Client: The target is the bacterial large ribosomal subunit protein uL10, though the sequence may cover only one domain of it. The binder is an 84-residue minibinder built largely from two helices.
Target sequence: MKEIIAKKAQIVSEIATEIKNSQSYVVVEYRGLNVAQLMTLRRDLAKIGGKFTVYKNNLVSRAAKENGFELDDMLTGPNAFVSATQDPVSVPSLLYKFAKKNPNLVVKGGIVESQIVNANQMQSIAKLPTKPVLISMLLGCLQSPLTKFAYAVKEVAAQKENADA
Starting binder: SKAERIIRRIDKIEEEFNKELKRHIEKIASILIKIMVNELLGPKSKKPKKELKRLKRKLRKQMKRLAKSIARFFEKLLRELEKA
What does the site look like?

Consultant: It is mostly a greasy helical surface on the target, running from Lys131 through Leu138, Leu142, Leu146 and Phe149 to Ala157. Charge marks both ends: Lys154 and Glu161 at one, Glu113 at the other, near Pro88 and Gln115. The binder's helix 1 covers the whole length. Its Asp11 and Glu14 form salt bridges with the target's Lys154, Ile25 sits among the leucines, and Asn38 hydrogen-bonds to Glu113 and Gln115. Helix 2 adds Phe73, Phe74, Leu77 and Leu81 around Leu146, Phe149 and Val153. All structures and binding outcomes here are computed, not measured.

Client: Trial 1 sits early in helix 1. I'm thinking about Lys2 to Arg, Ile7 to Lys and Ile10 to Ala for the binder. Lys2 only grazes the target's Glu161, Ile7 lies against Lys154, and Ile10 touches Val153 and Lys154. Worth it?

Consultant: Not for binding; no change is expected, so the starting design remains the working design. Lys7 and Ala10 both still rest on the target's Lys154, though Ala10 loses Val153. That largely preserved contact may be why little shifts.

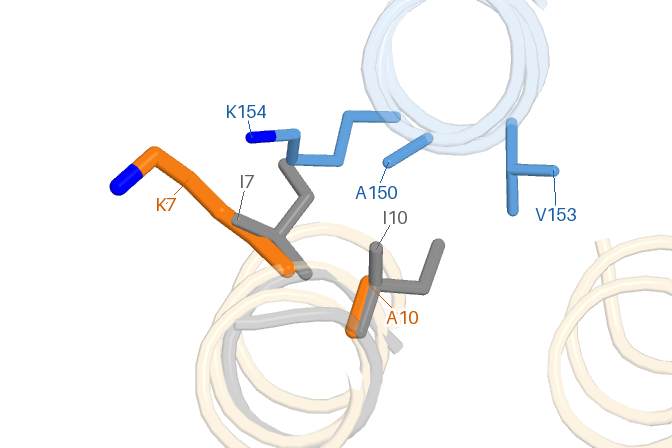
Close-up of Ile7 to Lys and Ile10 to Ala, with the old side chains gray, the new ones orange and the target's Ala150, Val153 and Lys154 blue. The close-ups each come from a single predicted structure, whose polar contacts are dashed; the text goes by what most predictions agree on, which may be fewer bonds.

Client: Trial 2: state whether Glu14 to Ser, in helix 1, with Lys44 to Phe, in the loop between the helices, is favourable or unfavourable for binding. Glu14 has a salt bridge with the target's Lys154 and touches Ala150; Lys44 has no steady contact.

Consultant: Neither; it looks neutral in the predictions, and the working design stands. Ser14 only brushes Ala150 and the salt bridge is gone, while Phe44 just reaches Gln121. Asp11 still offers Lys154 a negative partner, which may soften the loss.

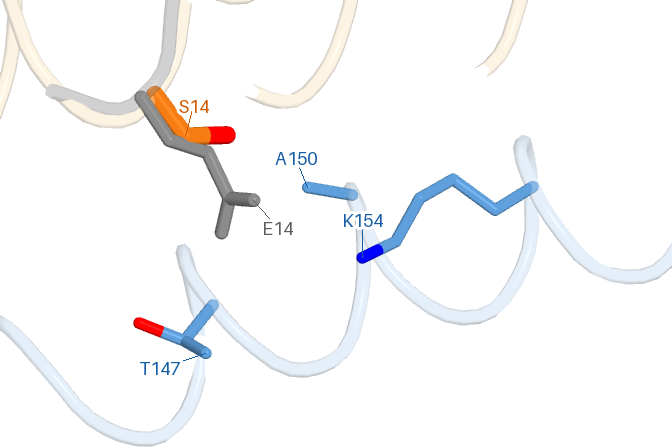
Close-up of Glu14 to Ser, with the target's Thr147, Ala150 and Lys154.

Client: Trial 3 moves to the far half of helix 1. Does Ile33 to Val with Asn38 to Tyr make this binder a better binder? Ile33 packs against the target's Pro88, Lys131 and Leu134; Asn38 hydrogen-bonds to Glu113 and Gln115.

Consultant: Yes, it is predicted to, and both substitutions are carried forward. Val33 now sits against Pro88 and Val89. Tyr38 hydrogen-bonds to the backbone of Glu113 and lies against both Glu113 and Gln115. Tyrosine's larger aromatic side chain plausibly helps by adding packing while keeping a hydrogen bond, but the pair is not separated.

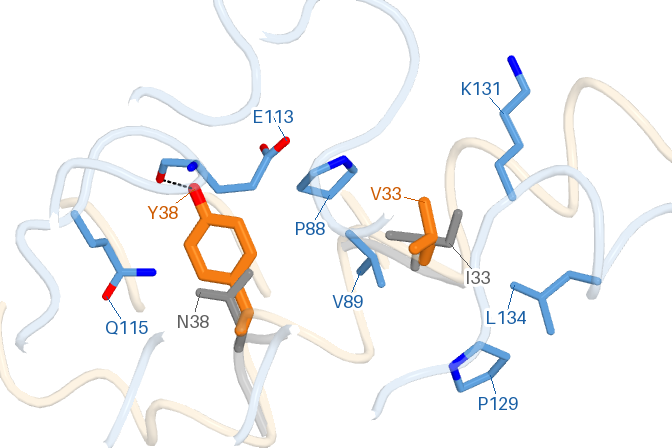
Close-up of Ile33 to Val and Asn38 to Tyr, with the target's Pro88, Val89, Glu113, Gln115, Pro129, Lys131 and Leu134.

Client: For trial 4 I'm thinking about Asn18 to His and Leu40 to Val, both in helix 1. Asn18 skims the target's Gln143; Leu40 packs on Ser124, Ile125 and Leu128. Worth it?

Consultant: Not for binding; the prediction is no real change, and neither is kept. His18 settles more firmly on Gln143, but the binder's Leu21 lets go of that same residue. Val40 keeps Ser124 and Leu128 and loses Ile125, perhaps because valine is shorter.

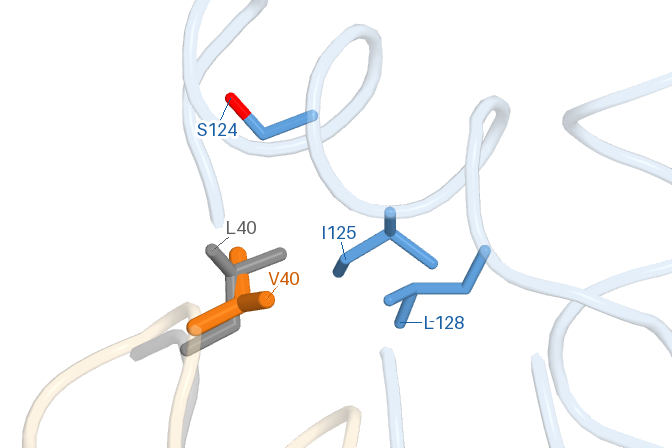
Close-up of Leu40 to Val, with the target's Ser124, Ile125 and Leu128.

Client: Trial 5: state whether Ser1 to Ala, at the binder's first residue, with Glu26 to Ile, mid-helix 1, is favourable or unfavourable. Ser1 hydrogen-bonds to the target's Glu161, and Glu26 rests on Ile135.

Consultant: Neither; binding is expected to hold level, and the working design is unchanged. Ala1 still reaches Glu161 through its own backbone, and Ile26 still rests on Ile135. With both contacts surviving in some form, a flat result is unsurprising.

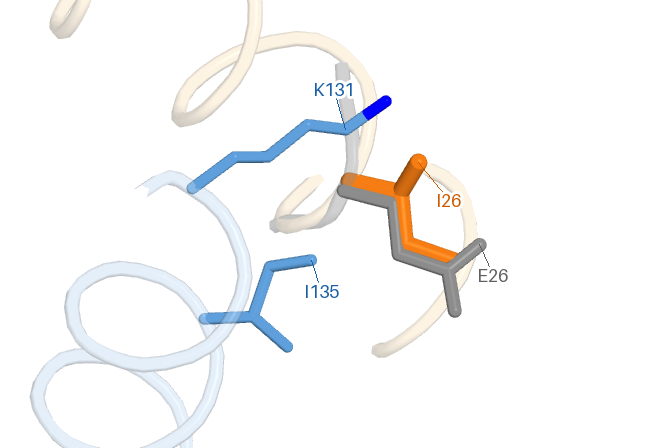
Close-up of Glu26 to Ile, with the target's Lys131 and Ile135.

Client: Trial 6: does Ile28 to Tyr with Val37 to Asn, both in helix 1, make this a better binder? Ile28 barely meets the target's Leu138, while Val37 packs against Pro88, Glu113 and Ile125.

Consultant: No, a far worse one by prediction, so both are dropped. Tyr28 gains contact with Leu138, but Asn37 is left grazing Leu128. Nearby, Lys34 loses Glu113 and Met36 loses Leu134. A polar asparagine probably suits this greasy contact poorly, though Tyr28 may share the blame.

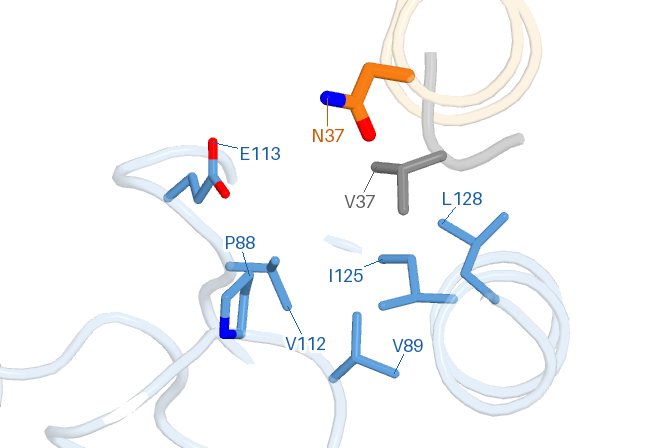
Close-up of Val37 to Asn, with the target's Pro88, Val89, Val112, Glu113, Ile125 and Leu128.

Client: For trial 7 I'm thinking about Ile25 to Trp and Ala29 to Gln, in the middle of helix 1. Ile25 packs among the target's Ile135, Leu138, Leu139 and Leu142; Ala29 lies on Leu134 and Ile135. Worth it?

Consultant: Probably not; binding is predicted to fall a long way, and the working design stays. The model no longer places the binder with confidence, so the new contacts can't be read. Both side chains are larger than those they replace, so crowding is a plausible cause, but the two aren't tested apart.

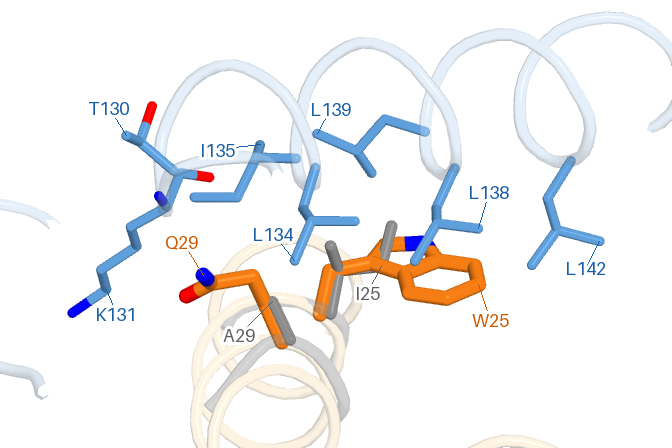
Close-up of Ile25 to Trp and Ala29 to Gln, with the target's Thr130, Lys131, Leu134, Ile135, Leu138, Leu139 and Leu142.

Client: Trial 8: state whether Asp11 to Glu and Ala29 to Met, in helix 1, with Leu77 to Gln, in helix 2, are favourable or unfavourable together. Asp11 holds a salt bridge with the target's Lys154, Ala29 touches Leu134 and Ile135, and Leu77 packs on Phe149 and Ala150.

Consultant: Unfavourable, and heavily so in the predictions; none is carried forward. Again the binder's placement is too uncertain to describe contacts. Gln77 puts a polar group where leucine met a greasy surface, which may contribute, but nothing isolates it from the other two.

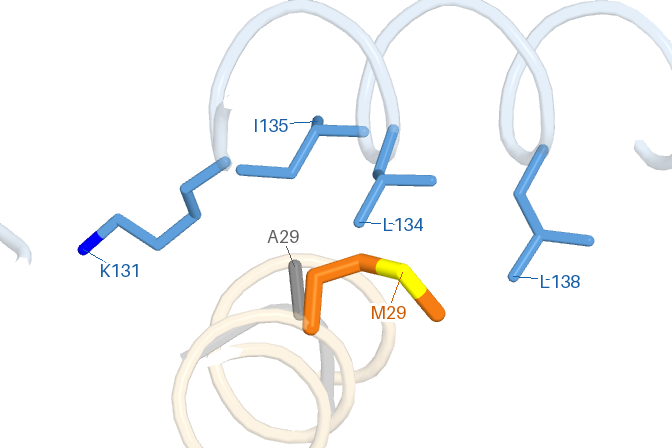
Close-up of Ala29 to Met, with the target's Lys131, Leu134, Ile135 and Leu138.

Client: Trial 9: do Ile25 to Val and Ser30 to Ala, in helix 1, with Phe74 to Met, in helix 2, make this a better binder? Ile25 still packs on the target's Ile135, Leu138, Leu139 and Leu142, Ser30 on Lys131, and Phe74 on Leu146 and Phe149.

Consultant: Yes, a better one by prediction, and all three join the working design. Val25 keeps everything but Leu142, Ala30 only skims Lys131, and Met74 keeps Phe149 alone. Elsewhere in helix 2, Leu77 gains Val153, Leu78 gains Phe149 and Leu81 gains Ala157. Yet Glu14 loses its salt bridge with Lys154, so the contacts don't clearly explain the gain.

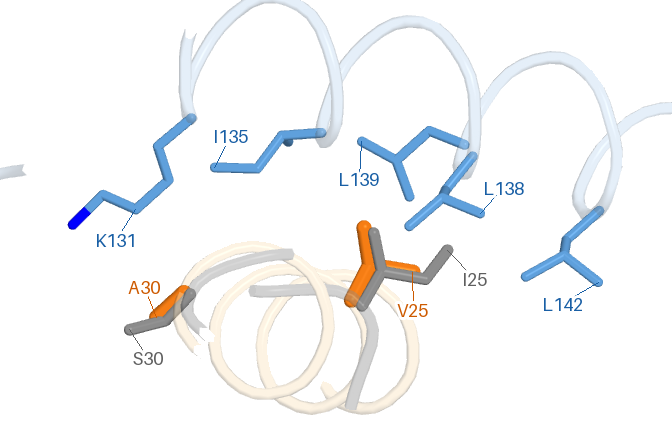
Close-up of Ile25 to Val and Ser30 to Ala, with the target's Lys131, Ile135, Leu138, Leu139 and Leu142.

Client: For trial 10 I'm thinking about Ile10 to His, in helix 1, and Ala84 to Thr, at the binder's last residue. Ile10 now touches only the target's Lys154, and Ala84 touches Ala157. Worth it?

Consultant: Not for binding; no change is expected, and the working design holds. His10 touches Val153 as well as Lys154, and Thr84 keeps Ala157. Against that, Ser1 and Ala3 lose their hydrogen bonds to Glu161. These gains and losses may roughly cancel.

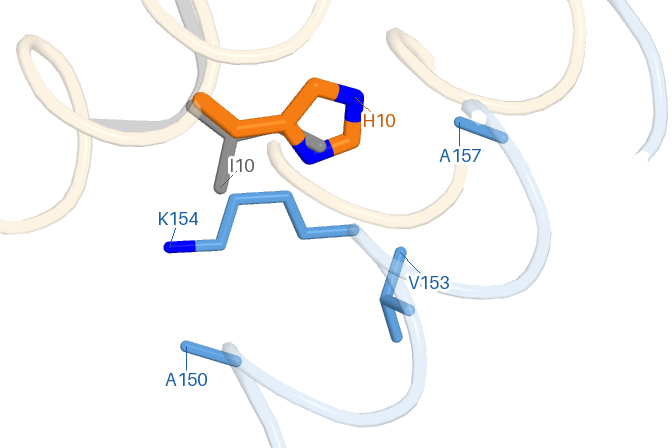
Close-up of Ile10 to His, with the target's Ala150, Val153, Lys154 and Ala157.

Client: Trial 11 is all in helix 1: state whether Asp11 to Glu, Val33 to Glu and Tyr38 to Ala are favourable or unfavourable. Asp11 pairs with the target's Lys154, Val33 packs on Pro88 and Val89, and Tyr38 hydrogen-bonds to Glu113's backbone while lying on Gln115.

Consultant: Unfavourable; weaker binding is predicted, and all three are left out. Glu11 keeps the salt bridge. Glu33 gains a hydrogen bond to Lys131's backbone but sits near Asp87, and Ala38 has no steady contact. The likely cost is like charges meeting at Asp87 plus the lost tyrosine contacts, in unknown shares.

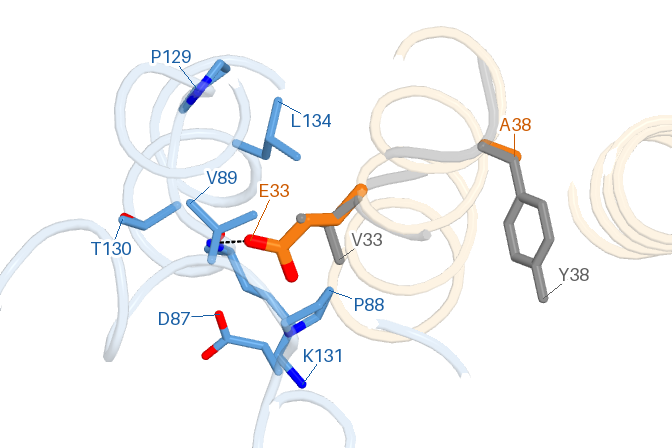
Close-up of Val33 to Glu and Tyr38 to Ala, with the target's Asp87, Pro88, Val89, Pro129, Thr130, Lys131 and Leu134.

Client: Trial 12, also in helix 1: do Asp11 to Trp, Glu14 to Trp and Val37 to Leu make this a better binder? Asp11 has its salt bridge with the target's Lys154, Glu14 hydrogen-bonds to Thr147, and Val37 packs on Pro88, Glu113 and Ile125.

Consultant: No, a much worse one is predicted, and the working design is kept. Trp11 finds no steady contact, Trp14 barely meets Thr147, and Leu37 shifts to Val112 and Ile125. Tryptophan carries no charge to pair with Lys154, a probable part of the loss, though the trio can't be untangled.

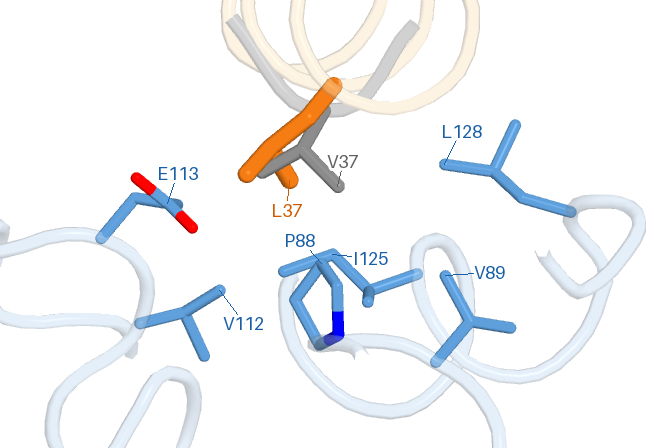
Close-up of Val37 to Leu, with the target's Pro88, Val89, Val112, Glu113, Ile125 and Leu128.

Client: For trial 13 I'm thinking about Tyr38 to Ile, in helix 1, with Pro48 to Asp and Phe73 to His, in helix 2. Tyr38 has its hydrogen bond to Glu113's backbone and rests on Gln115; Pro48 grazes Gln115, and Phe73 grazes Leu146 and Ala150. Worth it?

Consultant: Probably not; binding is predicted to fall, and none is adopted. Ile38 touches only Glu113, Asp48 takes up contact with Gln115, and His73 just skims Leu146. Isoleucine's side chain cannot hydrogen-bond, which may matter here, but the other two changes leave that unproven.

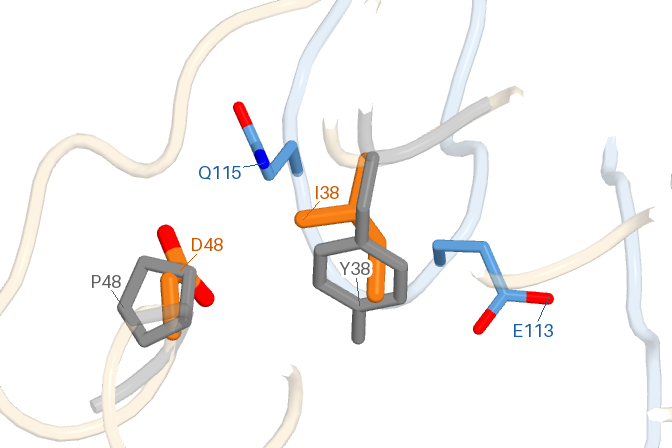
Close-up of Tyr38 to Ile and Pro48 to Asp, with the target's Glu113 and Gln115.

Client: Trial 14: state whether Asn18 to Gln, in helix 1, with Leu66 to Met, in helix 2, is favourable or unfavourable. Asn18 barely meets the target's Gln143, and Leu66 barely meets Leu142.

Consultant: Neither; the predicted binding is level, so the working design is unaltered. Gln18 hydrogen-bonds to Gln143 and Met66 packs on Leu142, but Leu21 gives up Gln143. One contact may simply be replacing another.

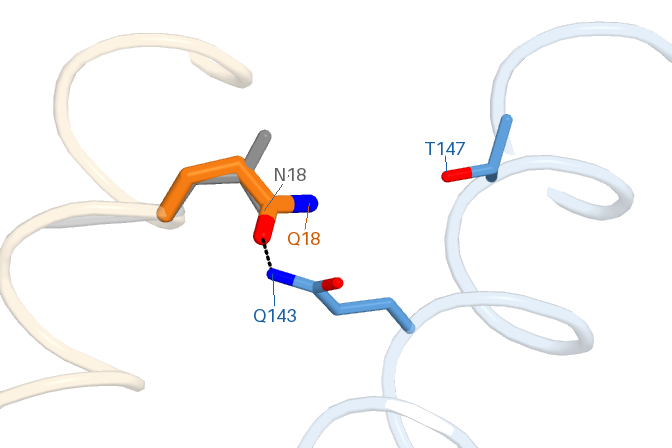
Close-up of Asn18 to Gln, with the target's Gln143 and Thr147.

Client: Trial 15: does Lys2 to Arg with Ile6 to Met, at the start of helix 1, make this a better binder? Lys2 skims the target's Glu161, and Ile6 skims Ala157.

Consultant: No, it's no different as far as the predictions show, and neither is kept. Arg2 lightly touches Glu161 and Asp164, and Met6 packs on Ala157, but Ala84 lets go of Ala157. Again, the exchange may come out even.

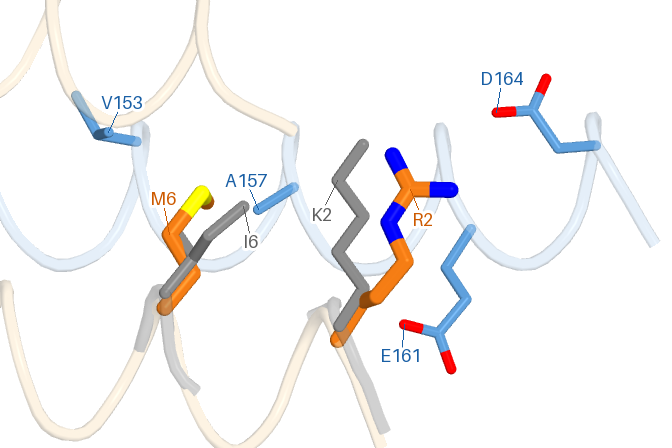
Close-up of Lys2 to Arg and Ile6 to Met, with the target's Val153, Ala157, Glu161 and Asp164.

Client: Which design is the overall best?

Consultant: The one from trial 9, carrying Ile25 to Val, Ser30 to Ala, Ile33 to Val, Asn38 to Tyr and Phe74 to Met. It is predicted to bind far better than the start, and its modelled interface is confident.
Final binder: SKAERIIRRIDKIEEEFNKELKRHVEKIAAILVKIMVYELLGPKSKKPKKELKRLKRKLRKQMKRLAKSIARFMEKLLRELEKA

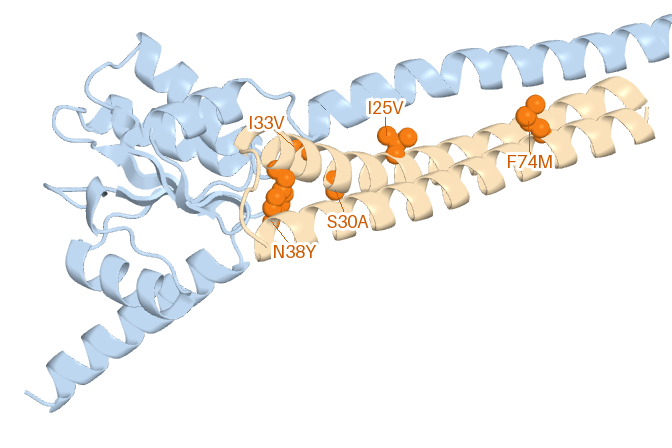
The whole final complex, target pale blue and binder pale orange, with the side chains that differ from the start as orange spheres.

Client: So what does this target want from a binder?

Consultant: The predictions favor a long, mostly greasy helix 1 with a few well-placed polar groups. Position 25 wants a mid-sized aliphatic such as valine, and position 29 a small alanine; bulkier residues at both appear only in trials with large predicted losses, always in combination. Positions 33 and 37 favor valine beside the target's Pro88. Asparagine or leucine at 37, and glutamate at 33 near Asp87, all come in losing groups.

Position 38 favors tyrosine, which pairs packing with a hydrogen bond at Glu113; alanine and isoleucine there both sit in losing trios. Position 11 favors an acid facing Lys154. Aspartate is the one kept; glutamate can hold the same salt bridge, but its trials lose alongside other changes. In helix 2, leucines at 77, 78 and 81 and methionine at 74 cover Phe149, Val153 and Ala157.

The edges are forgiving: positions 1, 2, 6, 7, 10, 18 and 84 accept the changes tried with little predicted effect, as do 26 and 40 further in. What to avoid, with doubt because edits came together, is bulk at 25 and 29, polar or acidic groups near Pro88 and Asp87, and loss of the negative charge at 11.